# Reading the interface between a minibinder and a cupin protein

The target, a cupin domain-containing protein from a Planctomycetota bacterium (possibly a single domain of it): MSSIDPQYQVLVRAPGDSGTSHALGPYRLEPLISRAEQGATTAWRVRIEAGVRTPVSYHARSEELYLVTSGGGRTWLNSVEHPLVPGVFLRLPPGTTHSFEAGPGGLEMLDIHAPGCWPDHDTFFVGGTIP

The starting design, a 75-residue minibinder: GPLTPEERARLERMKAEVRRILERARRKIEEGDEEARWQAAYLDRLVEAAVSPAELIRKLASGSDDLERMVRLAQ

In silico complex, binder last:
């Protein structure tokens, strides 16, 4: 393990350190682990603004973990509705269809993929009217 | 209900137009602009998944800022 390879360095990320939130459809994504720093996982601070509903999507390879950190709303996992409040934990096996609707205070979550998943691959959408 | 032949043809024309915009935009995305690459891929997959003209419009609206950026790049 080389001391100059960022993927093998201990990473501590204080609030605000990443500095960048990326717009991706209705999602606002702040990477907590950059591409250069990536090891086995990716990790994000995800925000969805109040009242916003996302499309239905899934990952074919990665397991996805969410922890609600602020706000609330609803999620549909394999079309089954679950309420979201701070502290709710979700584990989505590969292939789990999911969508979110942020409540009046917005929705913020920690989001982790294992193996790591970048938005330009392993993200697929579901057509039709299923939630 | 199922699409009429006319609705299906309209859907395919709409998808083709968005795909052409995305192809042109991708050629203009600078190396290192990960956000733009993510947005183009996101839109491409939304387009692929849509099963009616109305659904495609709704999906594109959910990514309207992304689409506006791609249109600007494609010009």
């Amino acid at each position: 393990m080389s001391s100059i390879d960022p993927q093998y360095q201990v990473l501590v990320r204080a609030p605000g350190d990443s500095g960048t939130s990326h717009a991706l459809g209705p999602y606002r994504l702040e990477p907590l682990i950059s591409r250069a720093e990536q090891g086995a996982t990716t990790a994000w601070r995800v925000r969805i603004e109040a009242g916003v509903r996302t499309p239905v999507s899934y990952h074919a390879r990665s397991e996805e973990l969410y922890l609600v950190t602020s706000g609330g709303g609803r999620t549909w996992l394999n079309s089954v509705e679950h309420p979201l409040v701070p502290g709710v934990f979700l584990r989505l096996p590969p292939g789990t269809t999911h969508s979110f609707e942020a409540g009046p205070g917005g929705l913020e979550m920690l989001d982790i993929h294992a193996p790591g998943c970048w938005p330009d691959h392993d993200t697929f959408f579901v057509g039709g009217t299923i939630p | 209900g199922p699409l009429t032949p006319e609705e299906r043809a309209r859907l395919e024309r709409m998808k083709a137009e968005v795909r052409r915009i995305l192809e042109r935009a991708r050629r203009k995305i600078e190396e290192g602009d990960e956000e733009a690459r993510w947005q183009a891929a996101y839109l491409d997959r939304l387009v692929e998944a849509a099963v009616s003209p109305a659904e495609l419009i709704r999906k594109l609206a959910s990514g309207s800022d992304d689409l506006e950026r791609m249109v600007r790049l494609a010009q």

The site on the target combined strand residues such as H22, A23, L24 and W44, the helical residue R35, loops carrying G25, P26 and P55, and a long C-terminal loop that included W118 through I130. The binder met it with helices 2 and 3. Helix 2 placed W38 among several target rings and gathered Y42, R45, L46 and A49 around target F125. Helix 3 hydrogen-bonded to the target's backbone through E55, K59 and D66.

All structures and binding outcomes here were predictions, with no measured affinities behind them. Each trial made one or two replacements in the baseline, the best design up to that point, and was compared with it.

## The binder's loop and the contacts with the target's tail

Trial 1 combined E to P at position 30 with S to L at position 62. Binder E30 lay in a loop without a persistent target contact, while S62, on helix 3, grazed target G25, P26 and P55. The pair was predicted to diminish binding greatly. The variant could not be placed reliably on the target. Proline may have distorted the loop, or leucine may have fitted poorly, but the effects could not be separated.

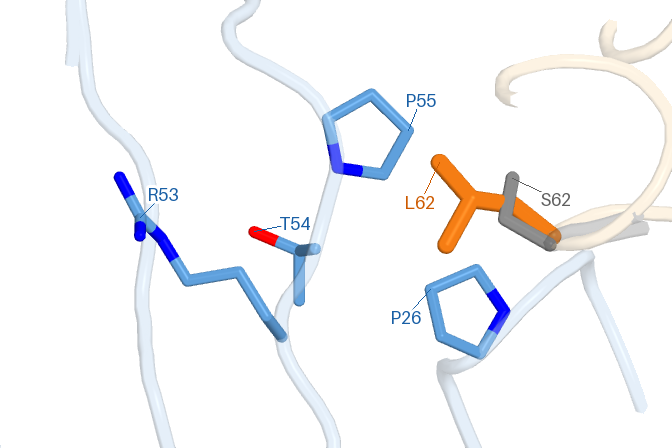
S to L at position 62, overlaid on the earlier design's pose near target P26, R53 and P55, with the old side chain gray, the new one orange and target residues blue. Dashes in these pictures mark polar contacts in a single prediction; the description keeps to bonds found in a majority of the models.

Trial 2 made R to Q at position 45 and E to A at position 55. Binder R45 had rested on target F125 and hydrogen-bonded to the T123 backbone; binder E55 had lain against target G127 and bonded to the G128 backbone. The modelled interface deteriorated sharply, leaving no dependable binding geometry. Altering both attachments to the tail at once may have been too much, although neither replacement could be blamed individually.

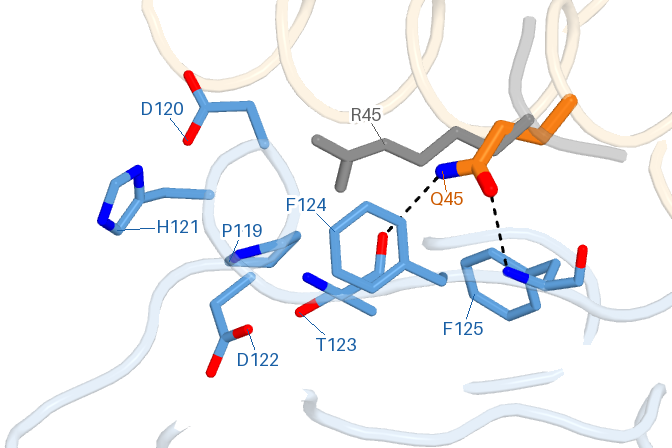
R to Q at position 45, with target residues P119 through F125.

Trial 3 tested R to I at position 45 alone, at the arginine that touched target T123 and F125. This was predicted to diminish binding severely, and no convincing complex emerged. Isoleucine branches close to the backbone and has no polar tip, so the position probably suited a longer, more flexible side chain with a polar end.

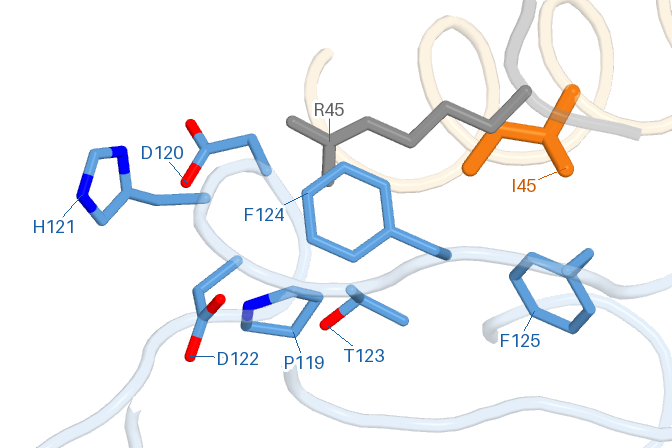
R to I at position 45, near target D120, T123, F124 and F125.

Trial 4 reversed a charge with E to K at position 55, where glutamate had contacted target G127 and G128. The modelled interface deteriorated, and the starting design remained the baseline. Lysine still hydrogen-bonded to the G128 backbone but leaned on G128 instead of G127, while binder K59 gained contact with target I130. Keeping the hydrogen bond was apparently insufficient; the acidic group or the fit against G127 may have mattered too.

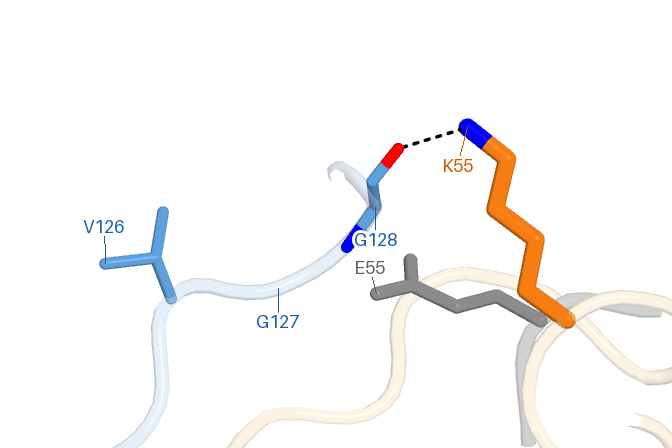
E to K at position 55, beside target V126, G127 and G128.

## The aromatic residues of helix 2

Trial 5 introduced Y to W at position 42. The binder's tyrosine had covered target L24, G25 and F125. Predicted binding stayed about the same, and the replacement was not kept. Tryptophan retained those partners and also reached target P26 and P55. Elsewhere, binder D65 gained a salt bridge with target R28, binder D66 met target L24, and binder E35 moved its hydrogen bond from target H22 to the A23 backbone. There seemed to be room for a larger ring, but broader contact brought no clear advantage.

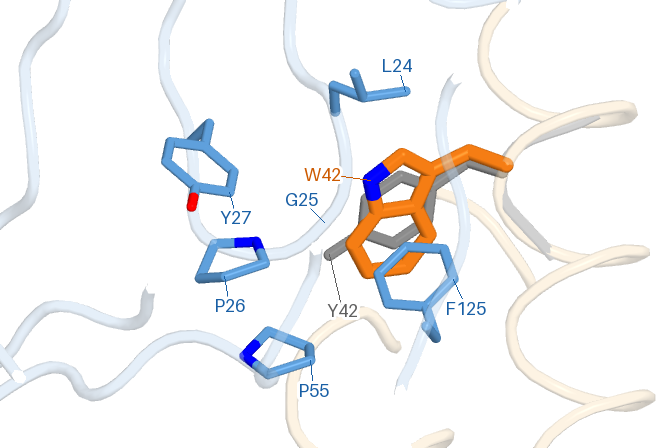
Y to W at position 42, among target L24, G25, P26, P55 and F125.

Trial 6 made W to F at position 38, where the binder's indole had nestled among target H22, W44, W118, P119 and D120. The modelled interface neither improved nor deteriorated appreciably, so tryptophan stayed. Phenylalanine kept target H22, W44 and P119, gave up W118 and D120, and added L29. Among other shifts, binder R37 settled against target D120, while binder Q39 lost its bond to the target's A23 backbone. A smaller aromatic ring probably supplied the essential packing.

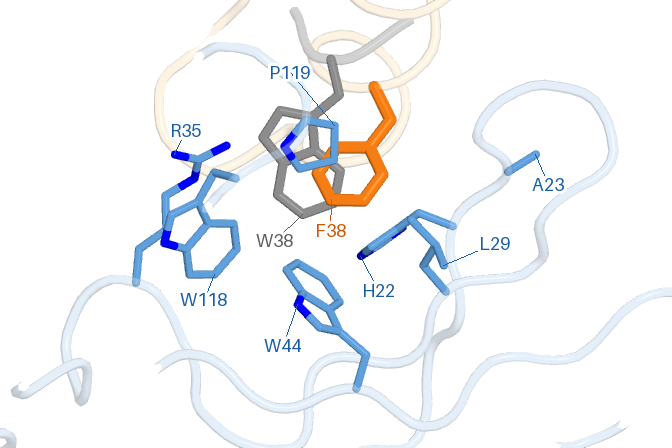
W to F at position 38, among target H22, L29, W44, W118 and P119.

Trial 7 brought R in for the ring that lay on target L24, G25 and F125, through Y to R at position 42. Predicted binding diminished drastically, and the binder had no well-defined placement. Since tyrosine and tryptophan both served here, this largely nonpolar patch likely favored a broad ring over a flexible, charged chain.

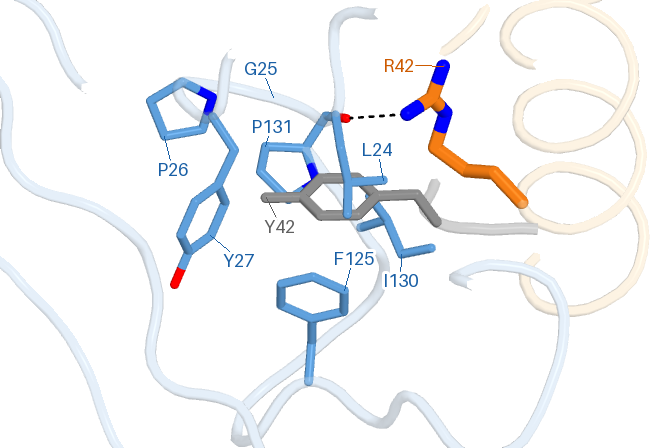
Y to R at position 42, near target L24, G25, P26 and F125.

## Helix 3 beside the target's prolines

Trial 8 paired K to F at position 59 with S to T at position 62. Binder K59 had hydrogen-bonded to the backbone of target V126, and binder S62 had only brushed target G25, P26 and P55. The modelled interface improved, and both replacements entered the baseline.

F59 now lay against target P55 and I130, and T62 against target P26 and P55. Binder Y42 also reached target P26, binder E55 bonded to the target's T129 backbone, and binder E35 exchanged its hydrogen bond to target H22 for one to the A23 backbone. Covering the nonpolar proline rings plausibly helped, but the credit belonged to the pair.

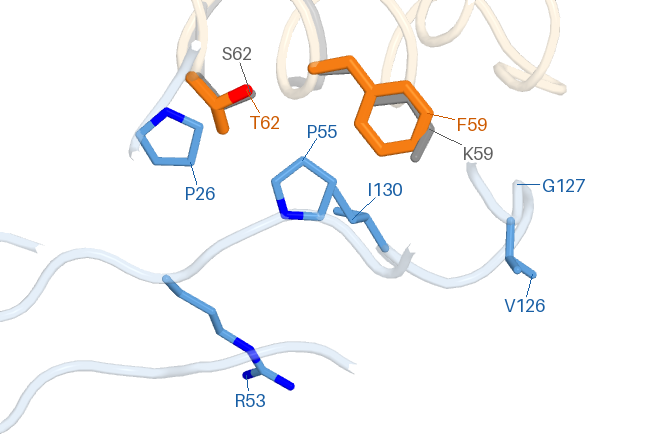
K to F at position 59 and S to T at position 62, with target P26, P55, V126 and I130.

## Helix 2 near target R35 and F125

Trial 9 combined E to P at position 34 with R to I at position 45. Binder E34 had lain alongside target R35 in a salt bridge, and in this baseline binder R45 simply rested on target F125. Together they were predicted to diminish binding greatly, with no trustworthy arrangement of the complex. Proline lacks the backbone hydrogen that a helix uses for bonding, but isoleucine had already been damaging alone, so proline's share was unknown.

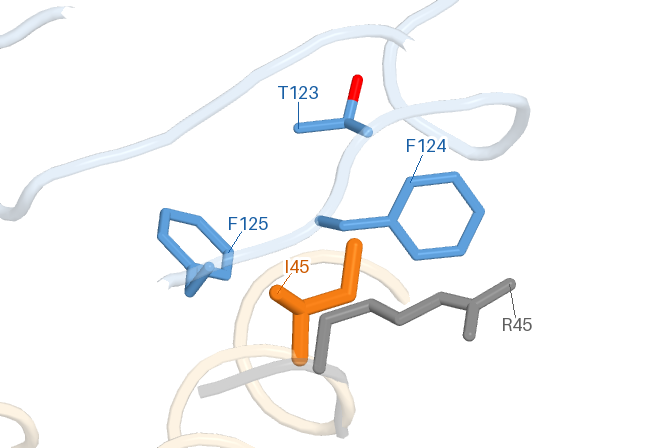
R to I at position 45, overlaid on the earlier design's pose beside target T123, F124 and F125.

Trial 10 changed only the salt-bridge partner of target R35, with E to N at position 34. The modelled interface deteriorated markedly. Asparagine made no lasting contact with the target. Being shorter and neutral, it could not reproduce the charge pairing, which suggested that this salt bridge was an important anchor.

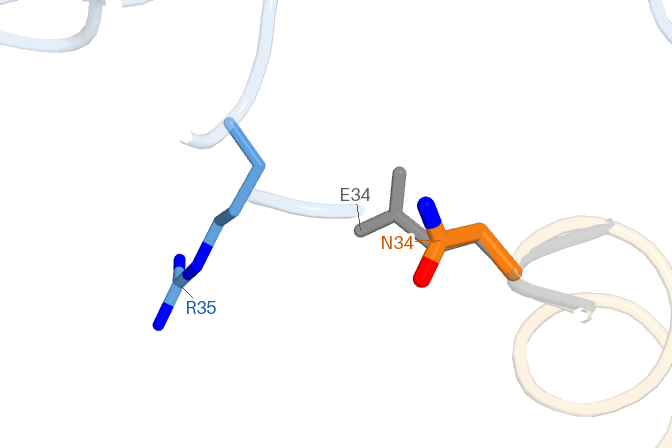
E to N at position 34, with target R35.

## Packing and backbone contacts along both helices

Trial 11 made T to M at position 62 and D to S at position 66. Binder T62 had touched target P26 and P55, while binder D66 had touched target L24 and bonded to the G25 backbone. Predicted binding was essentially unchanged, and the baseline stood. Methionine lay against target T54 and P55, serine preserved the G25 bond, and binder F59 lost contact with target P55. These gains and losses may have offset one another.

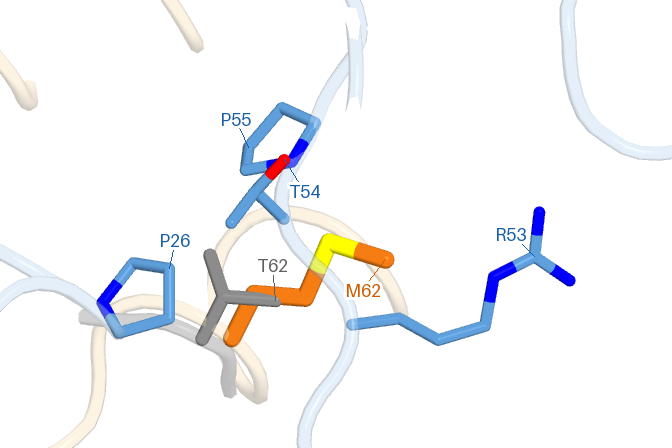
T to M at position 62, near target P26, R53, T54 and P55.

Trial 12 introduced W to E at position 38, replacing the ring surrounded by target H22, W44, W118, P119 and D120. The modelled interface deteriorated severely, and no reliable pose remained. Unlike phenylalanine, glutamate offered no aromatic surface, and its charge was probably unwelcome among the target's rings and next to D120.

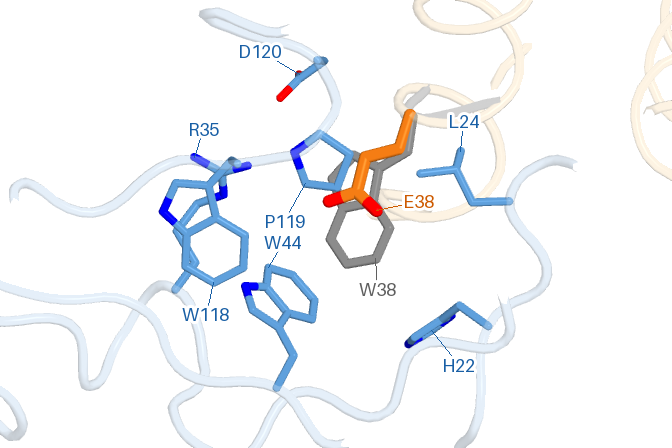
W to E at position 38, overlaid on the earlier design's pose among target H22, W44, W118, P119 and D120.

Trial 13 joined E to I at position 34 with A to L at position 49. Binder E34 had paired with target R35, and the methyl group of binder A49 had met target F125. The combination was predicted to diminish binding steeply, leaving the binder's position uncertain. Removing the salt bridge could have been enough. Leucine might also have crowded F125, but it was never tested alone.

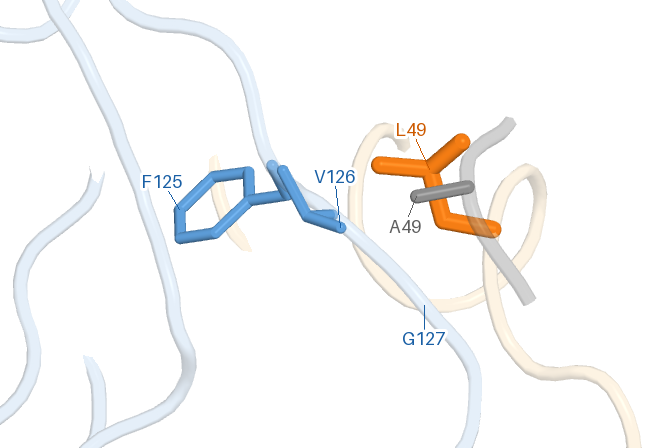
A to L at position 49, beside target F125, V126 and G127.

Trial 14 tested R to Q at position 45 by itself, where arginine had rested on target F125. The modelled interface held roughly level, and arginine was retained. Glutamine kept the F125 contact, although binder T62 lost touch with target P55. A positive charge therefore seemed dispensable here, given a flexible, polar substitute. This cast suspicion on the alanine in trial 2, but the different baselines prevented a firm conclusion.

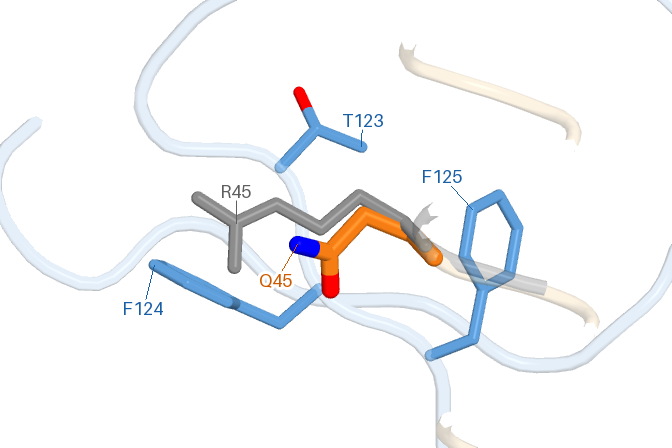
R to Q at position 45, beside target T123, F124 and F125.

## Helix 3 against the target's glycines

Trial 15 made G to A at position 63, where the binder had only skimmed target G25. The replacement was predicted to boost binding and was carried forward. Alanine still made only glancing contact with G25; elsewhere, binder E35 regained its hydrogen bond to target H22, and binder F59 lost target I130. The local contacts did not explain the gain. Alanine favors a helix more than glycine does, so it may have steadied helix 3.

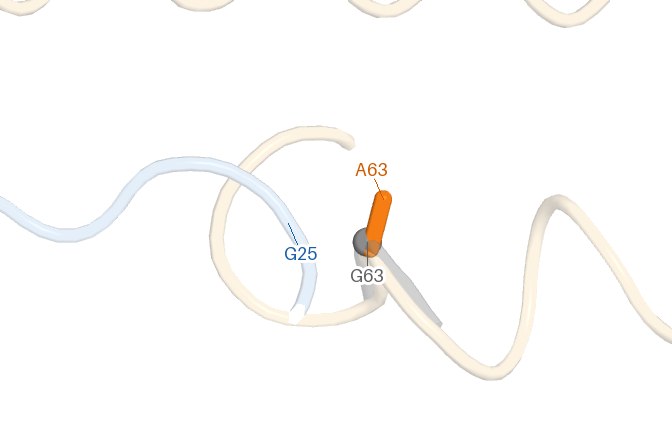
G to A at position 63, with target G25.

Trial 16 introduced E to D at position 55, whose glutamate had lain against target G127 and bonded to the G128 backbone. The modelled interface improved, and aspartate joined the baseline. It kept both contacts. Binder F59 gained contact with target G127, while binder D65 lost a salt bridge with target R28 and binder D66 parted from target L24. The shorter acid may have held the tail closer, with less flexibility to surrender.

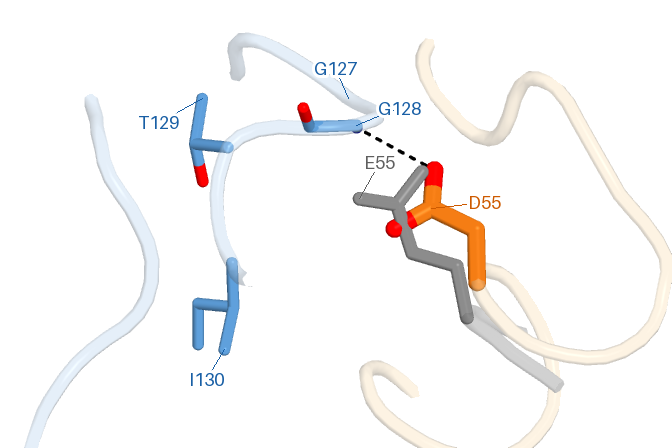
E to D at position 55, along target G127, G128, T129 and I130.

Trial 17 followed with D to S at position 55, replacing the aspartate that engaged target G127 and G128. This was predicted to diminish binding, so aspartate stayed. Serine touched G128 but lost both the hydrogen bond and the G127 contact. As with lysine, a non-acidic residue appeared to hold this stretch of the tail less well.

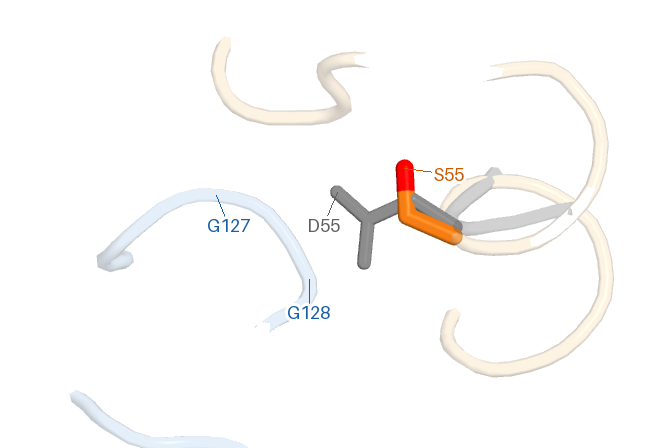
D to S at position 55, beside target G127 and G128.

## The charged edge of helix 2

Trial 18 made R to Y at position 37. The binder's arginine had formed a salt bridge with target D120 while sitting near the like charge of target R35. Predicted binding showed little change, and the replacement was not adopted. Tyrosine only brushed D120. Removing an attraction and a repulsion together may have left the balance where it was.

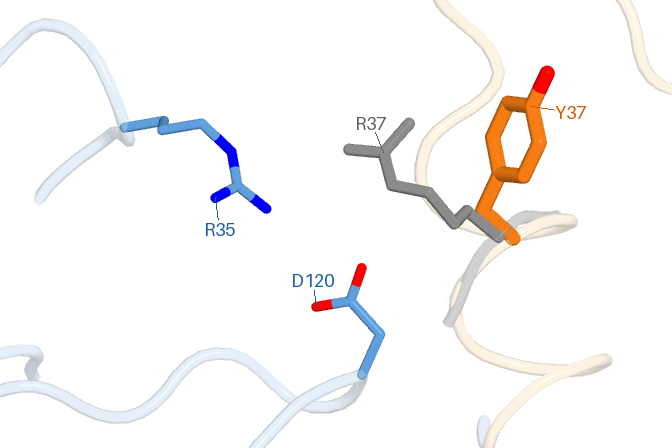
R to Y at position 37, with target R35 and D120.

## The whole interface

The best design overall came from trial 16: GPLTPEERARLERMKAEVRRILERARRKIEEGDEEARWQAAYLDRLVEAAVSPADLIRFLATASDDLERMVRLAQ

It carried E to D at position 55, K to F at position 59, S to T at position 62 and G to A at position 63, all on helix 3. Together these were predicted to boost binding greatly over the start, and the interface was modelled with confidence.

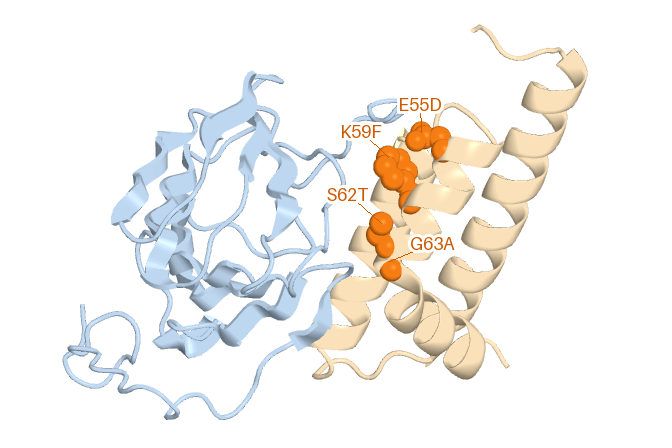
The whole final complex, with the target pale blue, the binder pale orange and the side chains that differ from the start as orange spheres.

On binder helix 2, the predictions favored aromatic rings at the center: W or F at position 38 against target H22, W44 and P119, and Y or W at position 42 against target L24, G25 and F125. They also favored glutamate at position 34 to pair with target R35, and a flexible, polar chain at position 45 to lie on target F125, with Q matching R in a later baseline. Binder L46 and A49 completed the packing around F125.

On helix 3, they favored an acid at position 55, preferably aspartate, against target G127 and G128; the F59 and T62 pair near target P55; and alanine over glycine at position 63. Either D or S at position 66 could bond to the target's G25 backbone. The predictions argued against glutamate at position 38, arginine at 42, isoleucine at 45, and giving up the acid at either 34 or 55.